User: The target is a thioredoxin domain-containing protein from Flavobacteriales, possibly just one domain of it.

Target sequence: MKNITFLITLFGMIWANAQQDLAQLNAAFAQNPKPILIEFTTDWCGYCLLQNKKIHQDQKLLAILENDFYFIELDAESDKSYHFLQREFLPNPDFPHQKTHTLVEAFVQENETVAYPFWVLLSTDLMIEWSYSGYIAPNNLSKMLNINTKD

Starting minibinder: MSVRELIRASLRRLREVLERDDEEGFFRAYREEMERLIEALRELGVEYYEDPDSRGPDGGRYFYARDPDGNVYVFLRPPAQ

Computed backbone of the complex, before any changes:
């Protein structure tokens, strides 16, 4: 059953559904913890356009993301609060002069510069497995998710 | 025209290239758009610089711009072919 291209949870072009997507993620995680893959994007990110298209075209990767992970795309510069799992993250207190969302800032390591897409993989214990700035070709993303065995 | 408006126009052109399902063409177009953006930033007197410690998966480099309103934009500039 493939509902992922029907659901806007993977590659929605409109961030207006973030509250619905987060509510679905929060409920699903509470019921059945799985690793969480977050893609942070902006409305000025050219590589995010390519990233979104390439993931949508890779049916094997999509199936793995749908079955083995909770995958969500979030606006890195939203002026809305994000209720992520059991925590609330506010927009940047200096919005609109500084737009990086506090949820993004929570994942940025010391001295790391964030560029988009900005990726975060969380374990089921909510530890950062890795973060990454930039376009990730689907084959490389599969390797970074530890799904190198072809099935 | 603001930096954000320049970027939106650039993204509109990139979306058109994506419709052709041509990844190589997209990377070429993206490089051209980055060069166009850099030239426009220079003409507007906007601060920008390129990070020598690039970290992109394809060897690309980070390119930073700060507009007059203080907004910071961070782009991945793809490597030359």

Where is the site?

Model: It spans the target's Trp44 loop, the helical stretch from Gly46 to Lys54, and surfaces around Thr113, Ala115 and Tyr132 to Tyr135. All structures and effects here are computed, not measured. Mutations are in the binder, and the residues they contact are the target's.

User: Pro57 packs against Tyr132, and Pro78 grazes Tyr47. Is P57I+P78Y expected to keep, gain or lose binding?

Model: It is likely to lose binding. Ile57 still meets Tyr132 and Tyr78 rests on Tyr47, so contacts don't explain it. The prolines may help shape their loops.

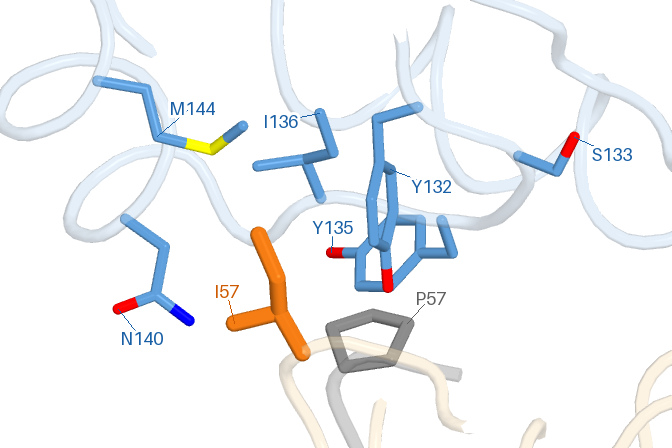
P57I near target Tyr132, with old side chains gray, new ones orange and target residues blue. These views use one predicted model apiece and draw its polar contacts as dashes; the description keeps to bonds found in a majority of the models.

User: Leu18 lies against Leu49, Leu50 and Lys53, and Phe27 against Tyr47, Leu50 and Tyr135. Would you expect L18A+F27L to help engagement?

Model: No, it should hinder it greatly. No reliable pose emerges, perhaps because two hydrophobic contacts shrink together.

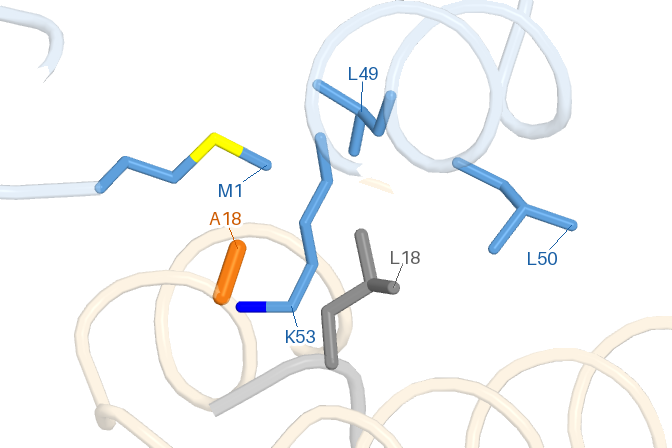
L18A near target Leu49, Leu50 and Lys53.

User: Gly60 has no stable contact, and Leu76 packs against Tyr47. Is binding impaired by G60H+L76P?

Model: No, predicted binding is enhanced, and this becomes the parent sequence. Pro76 stays on Tyr47, while His60 adds packing and a hydrogen bond there, plausibly outweighing contacts lost elsewhere.

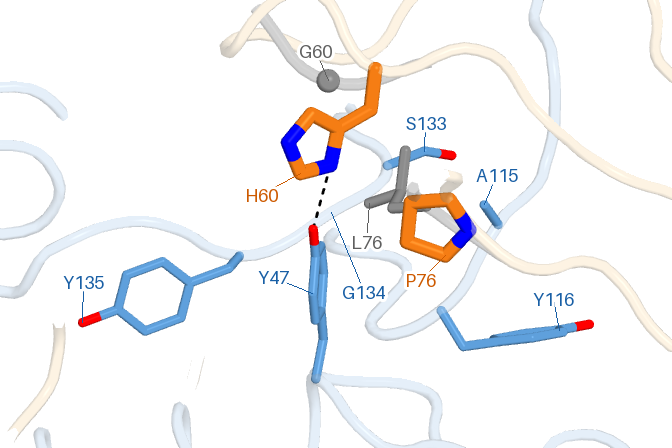
G60H+L76P near target Tyr47.

User: Tyr62 rests on Thr113 and Ala115, while Phe63 has no regular partner. How should Y62P+F63L fare?

Model: It is likely to lose binding. Neither new residue holds the target, and binder His60 leaves Tyr47. Proline also suits a strand poorly.

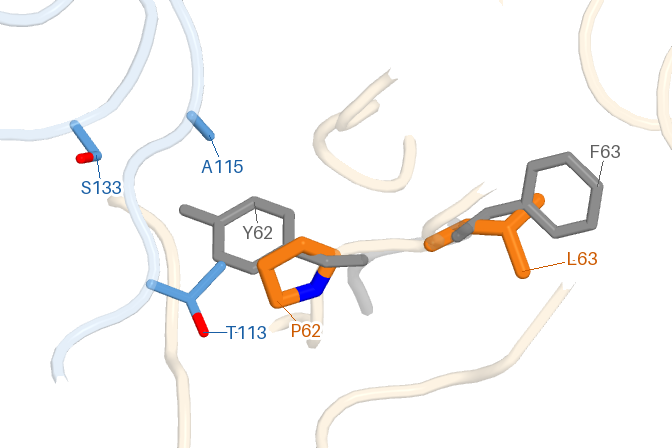
Y62P+F63L near target Thr113 and Ala115.

User: Would F27V+Y62N help? It replaces the rings on the Tyr47 and Thr113 patches.

Model: No, it should hinder engagement. Both smaller residues only skim their patches, probably leaving gaps, and binder His60 again loses Tyr47.

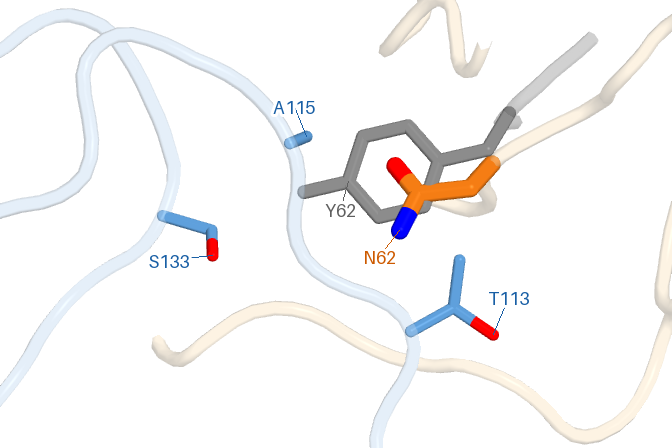
Y62N near target Thr113 and Ala115.

User: Ile7 and Phe75 both touch Trp44. Does I7F+F75I impair binding?

Model: No, predicted binding is roughly preserved, and the parent stays. Phe7 packs against Trp44 while Ile75 loses contact, so the changes may offset each other.

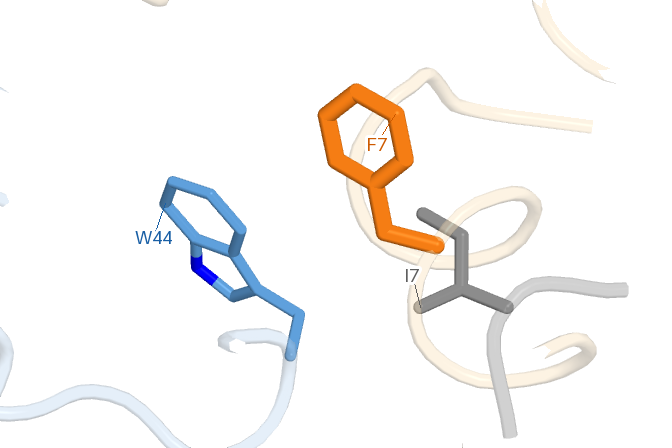
I7F near target Trp44.

User: Arg4 forms a salt bridge with Asp43, and Leu18 sits on the target helix. What is expected of R4K+L18F?

Model: A large loss of binding is likely, with no dependable pose. Lysine may bridge less well, or the rigid ring may fit poorly.

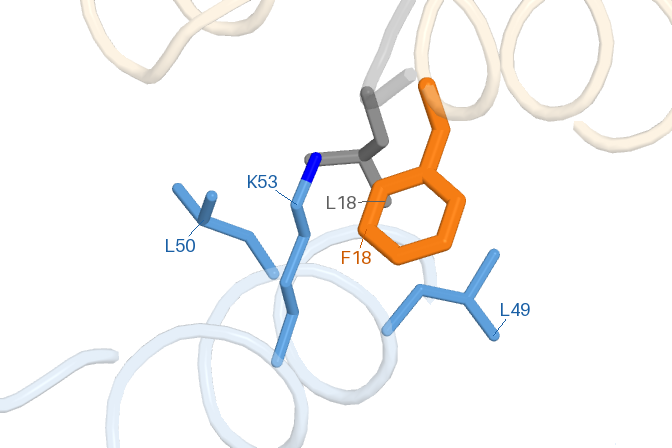
L18F near target Leu49, Leu50 and Lys53.

User: Ser54 and Tyr62 both touch Thr113. Would L18D+S54Y+Y62I, which also changes that helix contact, help?

Model: No, it should hinder engagement severely. The pose shifts, and positions 54 and 62 leave Thr113. Asp18 pairs with Lys53 but abandons both target leucines, apparently a poor trade.

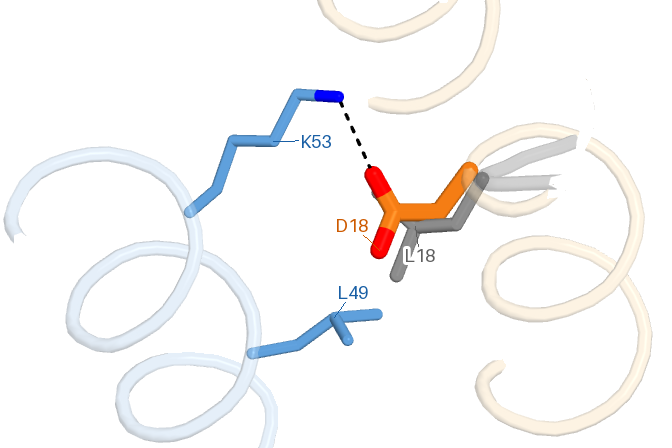
L18D near target Leu49 and Lys53, with the old binder overlaid on the new pose.

User: Glu19 brushes Lys53, and Asp58 has no lasting contact. Is binding impaired by E19D+D58E?

Model: Yes, in the prediction. Asp19 still brushes Lys53, and Glu58 just reaches Tyr132 and Tyr135. These faint contacts don't explain the loss.

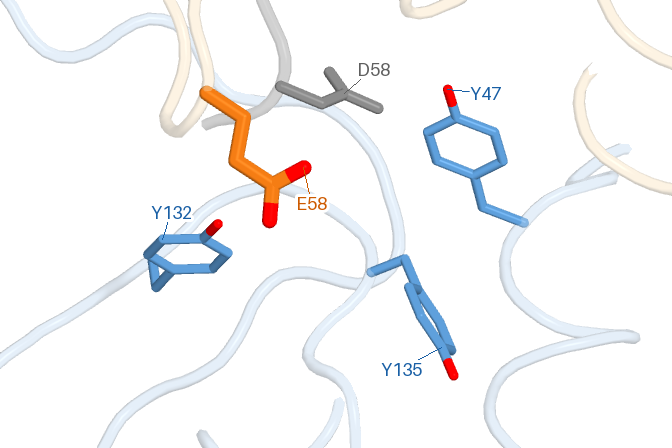
D58E near target Tyr132 and Tyr135.

User: Glu23 packs against Leu50, and Arg66 grazes His97 and Gln98. Should E23K+R66E keep, gain or lose binding?

Model: It is likely to lose a great deal. Glu66 makes no stable contact. Lys23 keeps Leu50, but nearby target Lys54 may repel it.

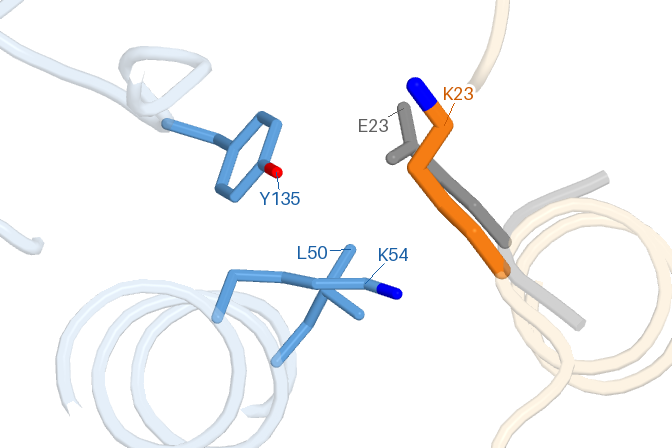
E23K near target Leu50 and Lys54.

User: Phe27 covers Tyr47, Leu50 and Tyr135, while Gly56 has no regular partner. Would you expect F27K+G56L to help?

Model: Yes, it should, and it becomes the parent sequence. Both new residues touch only lightly, Leu56 at Ala115, but binder Tyr62 and Tyr64 gain hydrogen bonds to Thr113. The benefit may therefore be indirect.

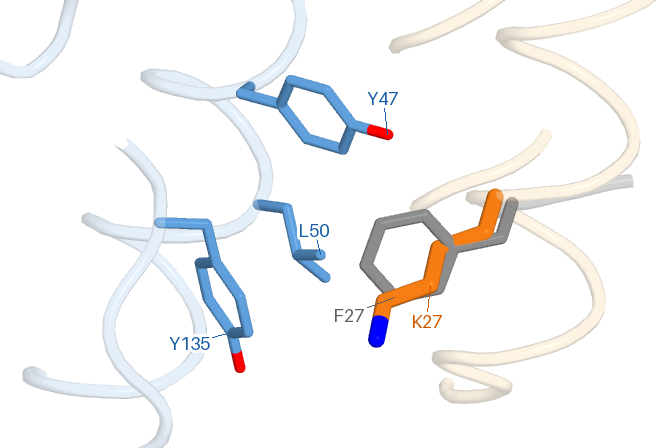
F27K near target Tyr47, Leu50 and Tyr135.

User: Glu32 makes no stable contact, and Phe75 meets Trp44. Does E32A+F75L impair binding?

Model: No, it is predicted to be about preserved, so the parent stays. Ala32 has no partner either, and leucine seems sufficient against Trp44.

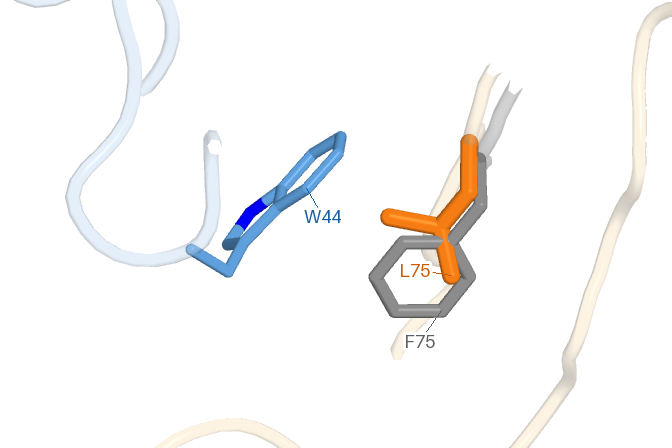
F75L near target Trp44.

User: Leu18 holds the target helix, Leu56 grazes Ala115, and Pro57 skims Tyr132 and Ser133. What is expected of L18E+L56W+P57Q?

Model: It is likely to keep similar binding, leaving the parent unchanged. Glu18 retains only Lys53, including the backbone hydrogen bond. Trp56 spreads over Tyr47, Ala115, Ser133 and Gly134, and binder Gln57 bonds to Tyr135's backbone, possibly compensating.

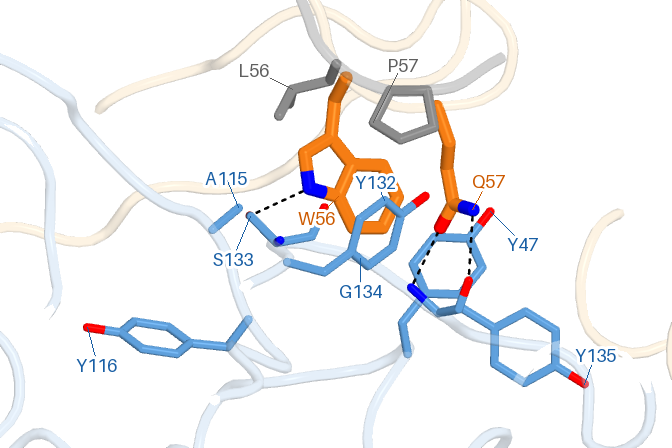
L56W+P57Q near target Tyr47, Ala115, Ser133 and Tyr135.

User: Glu23 now has a salt bridge to Lys54 and a hydrogen bond to Tyr135. Would L18I+E23M, also replacing the helix-contacting leucine, help?

Model: No, it should hinder engagement greatly. Both largely keep their packing, but Met23 loses those polar links and Ile18 the backbone bond to Lys53. Packing alone seems insufficient.

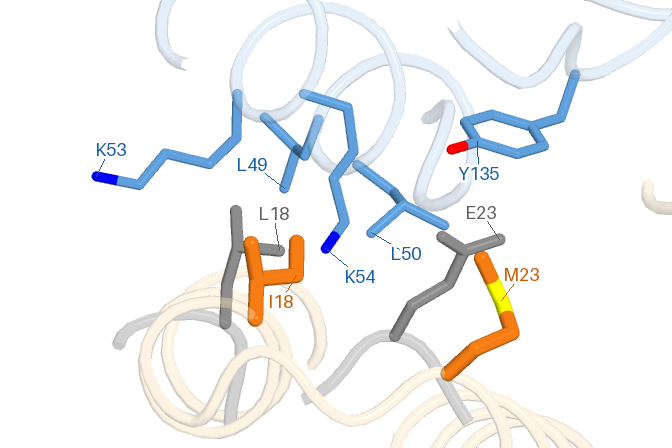
L18I+E23M near target Leu50, Lys53, Lys54 and Tyr135.

User: Lys27 lightly touches Tyr47, Leu50 and Tyr135. Does E23Y+K27R, which also replaces Lys54's partner, impair binding?

Model: Yes, it is predicted to. Arg27 remains peripheral. Tyr23 lies along the helix and bonds to target Gln57, which apparently cannot replace the glutamate's links.

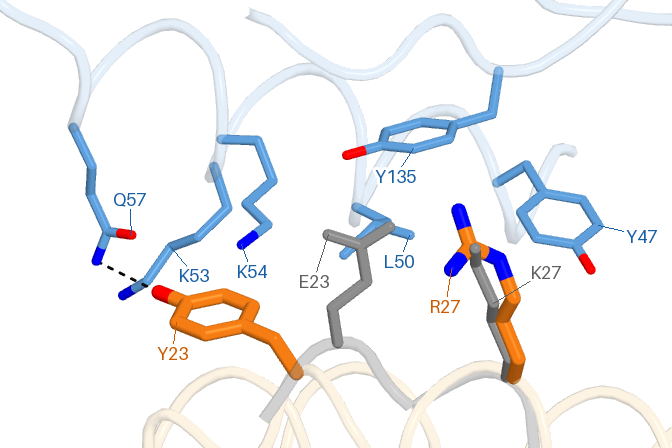
E23Y+K27R near target Tyr47, Lys54 and Gln57.

User: Leu18 and Glu23 share Leu50. How should L18R+E23P fare?

Model: It is likely to lose binding heavily, and no trustworthy pose forms. Arginine may repel target Lys53, while proline removes the acid and could distort the binder's helix.

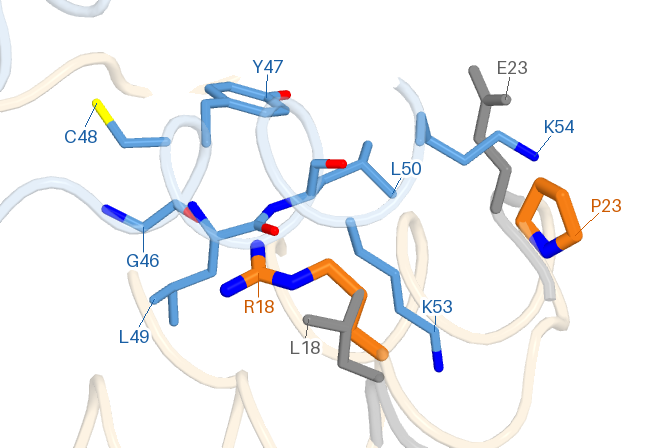
L18R+E23P near target Leu50, Lys53 and Lys54, overlaid on the earlier design's pose.

User: Tyr62 bonds to Thr113's backbone, while Pro57 grazes Tyr132 and Pro78 grazes Tyr47. Would P57H+Y62H+P78V help?

Model: No, it should hinder engagement. His57 stays marginal and Val78 packs against Tyr47, but binder His60 loses that ring. His62 keeps only Ala115, perhaps lacking tyrosine's reach.

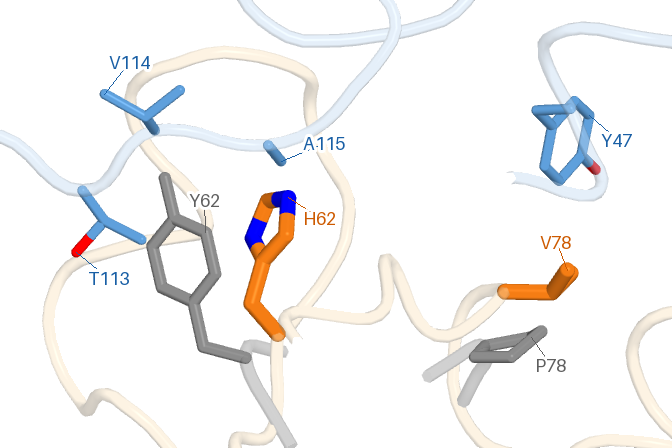
Y62H+P78V near target Tyr47, Thr113 and Ala115.

User: Arg4, Glu23 and Tyr62 hold Asp43, Lys54 and Thr113, respectively. Is binding impaired by R4K+E23D+Y62H?

Model: Yes, severely, in the prediction. Lys4 loses Asp43, Asp23 keeps Lys54 but loses Leu50 and Tyr135, and His62 bonds to Val114's backbone instead. Binder His60 and Pro76 leave Tyr47. Matching charge evidently doesn't ensure matching fit.

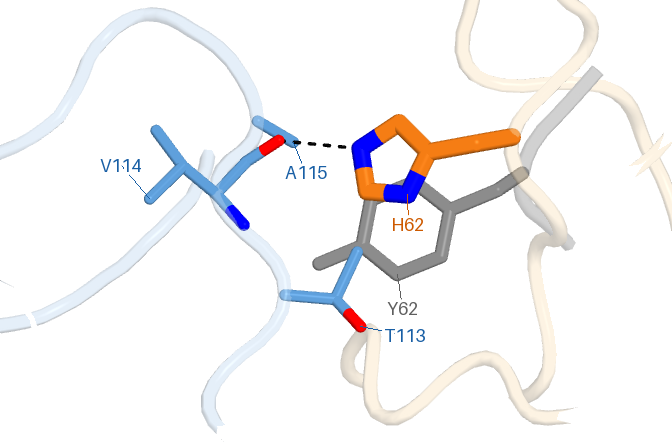
Y62H near target Thr113 and Val114.

User: Tyr64 packs against and hydrogen-bonds to Thr113, Phe75 meets Trp44, and Glu32 lacks a partner. What is expected of E32A+Y64F+F75L?

Model: It is likely to gain binding and becomes the parent sequence. Phe64 and Leu75 keep their packing, while binder Leu11 gains Leu49 and Phe26 gains Tyr47. Since E32A+F75L alone changes little, Y64F probably makes the difference, suggesting its hydroxyl is dispensable.

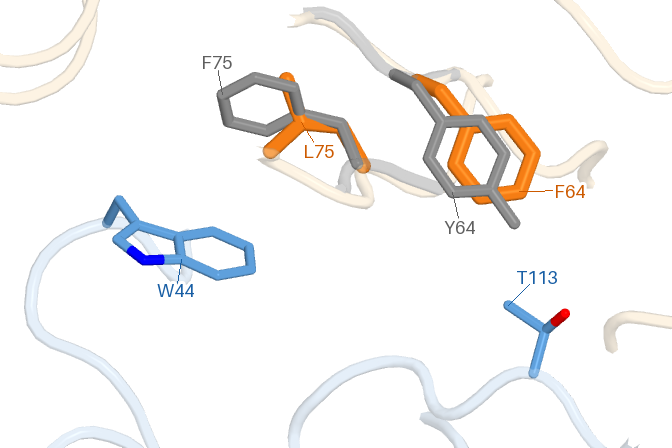
Y64F+F75L near target Trp44 and Thr113.

User: Which design is best overall?

Model: That one, carrying F27K+E32A+G56L+G60H+Y64F+F75L+L76P. Its modelled interface is confident, and its predicted binding far exceeds the start's.

Final sequence: MSVRELIRASLRRLREVLERDDEEGFKRAYRAEMERLIEALRELGVEYYEDPDSRLPDGHRYFFARDPDGNVYVLPRPPAQ

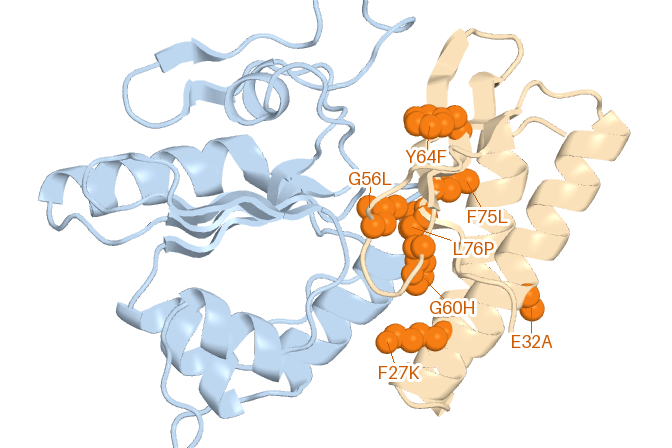
The final complex, with the target pale blue, the binder pale orange and changed side chains as orange spheres.

User: What does this target want from a binder?

Model: The predictions favor hydrophobic cover for target Trp44, from binder Ile7, Leu11, Tyr73 and Leu75, and for target Tyr47, from binder Phe26, Tyr30, Pro76 and the hydrogen-bonding His60. Around target Thr113 and Ala115, they favor binder Tyr62, with its ring and backbone-binding hydroxyl, beside a nonpolar Phe64 and Leu56.

They also favor binder Arg4 at target Asp43, binder Leu18 on target Leu49 and Leu50, and binder Glu23 reaching target Tyr135 near Lys54. Binder position 27 need not be aromatic.

They disfavor smaller residues at binder position 62, positive charge facing the target's helix lysines, and changes that pull His60 off target Tyr47. Every design replacing Arg4, Glu23 or Tyr62 fares worse, as does every Leu18 replacement except the one accompanied by extra loop contacts. Because mutations come in groups, these individual preferences remain inferences.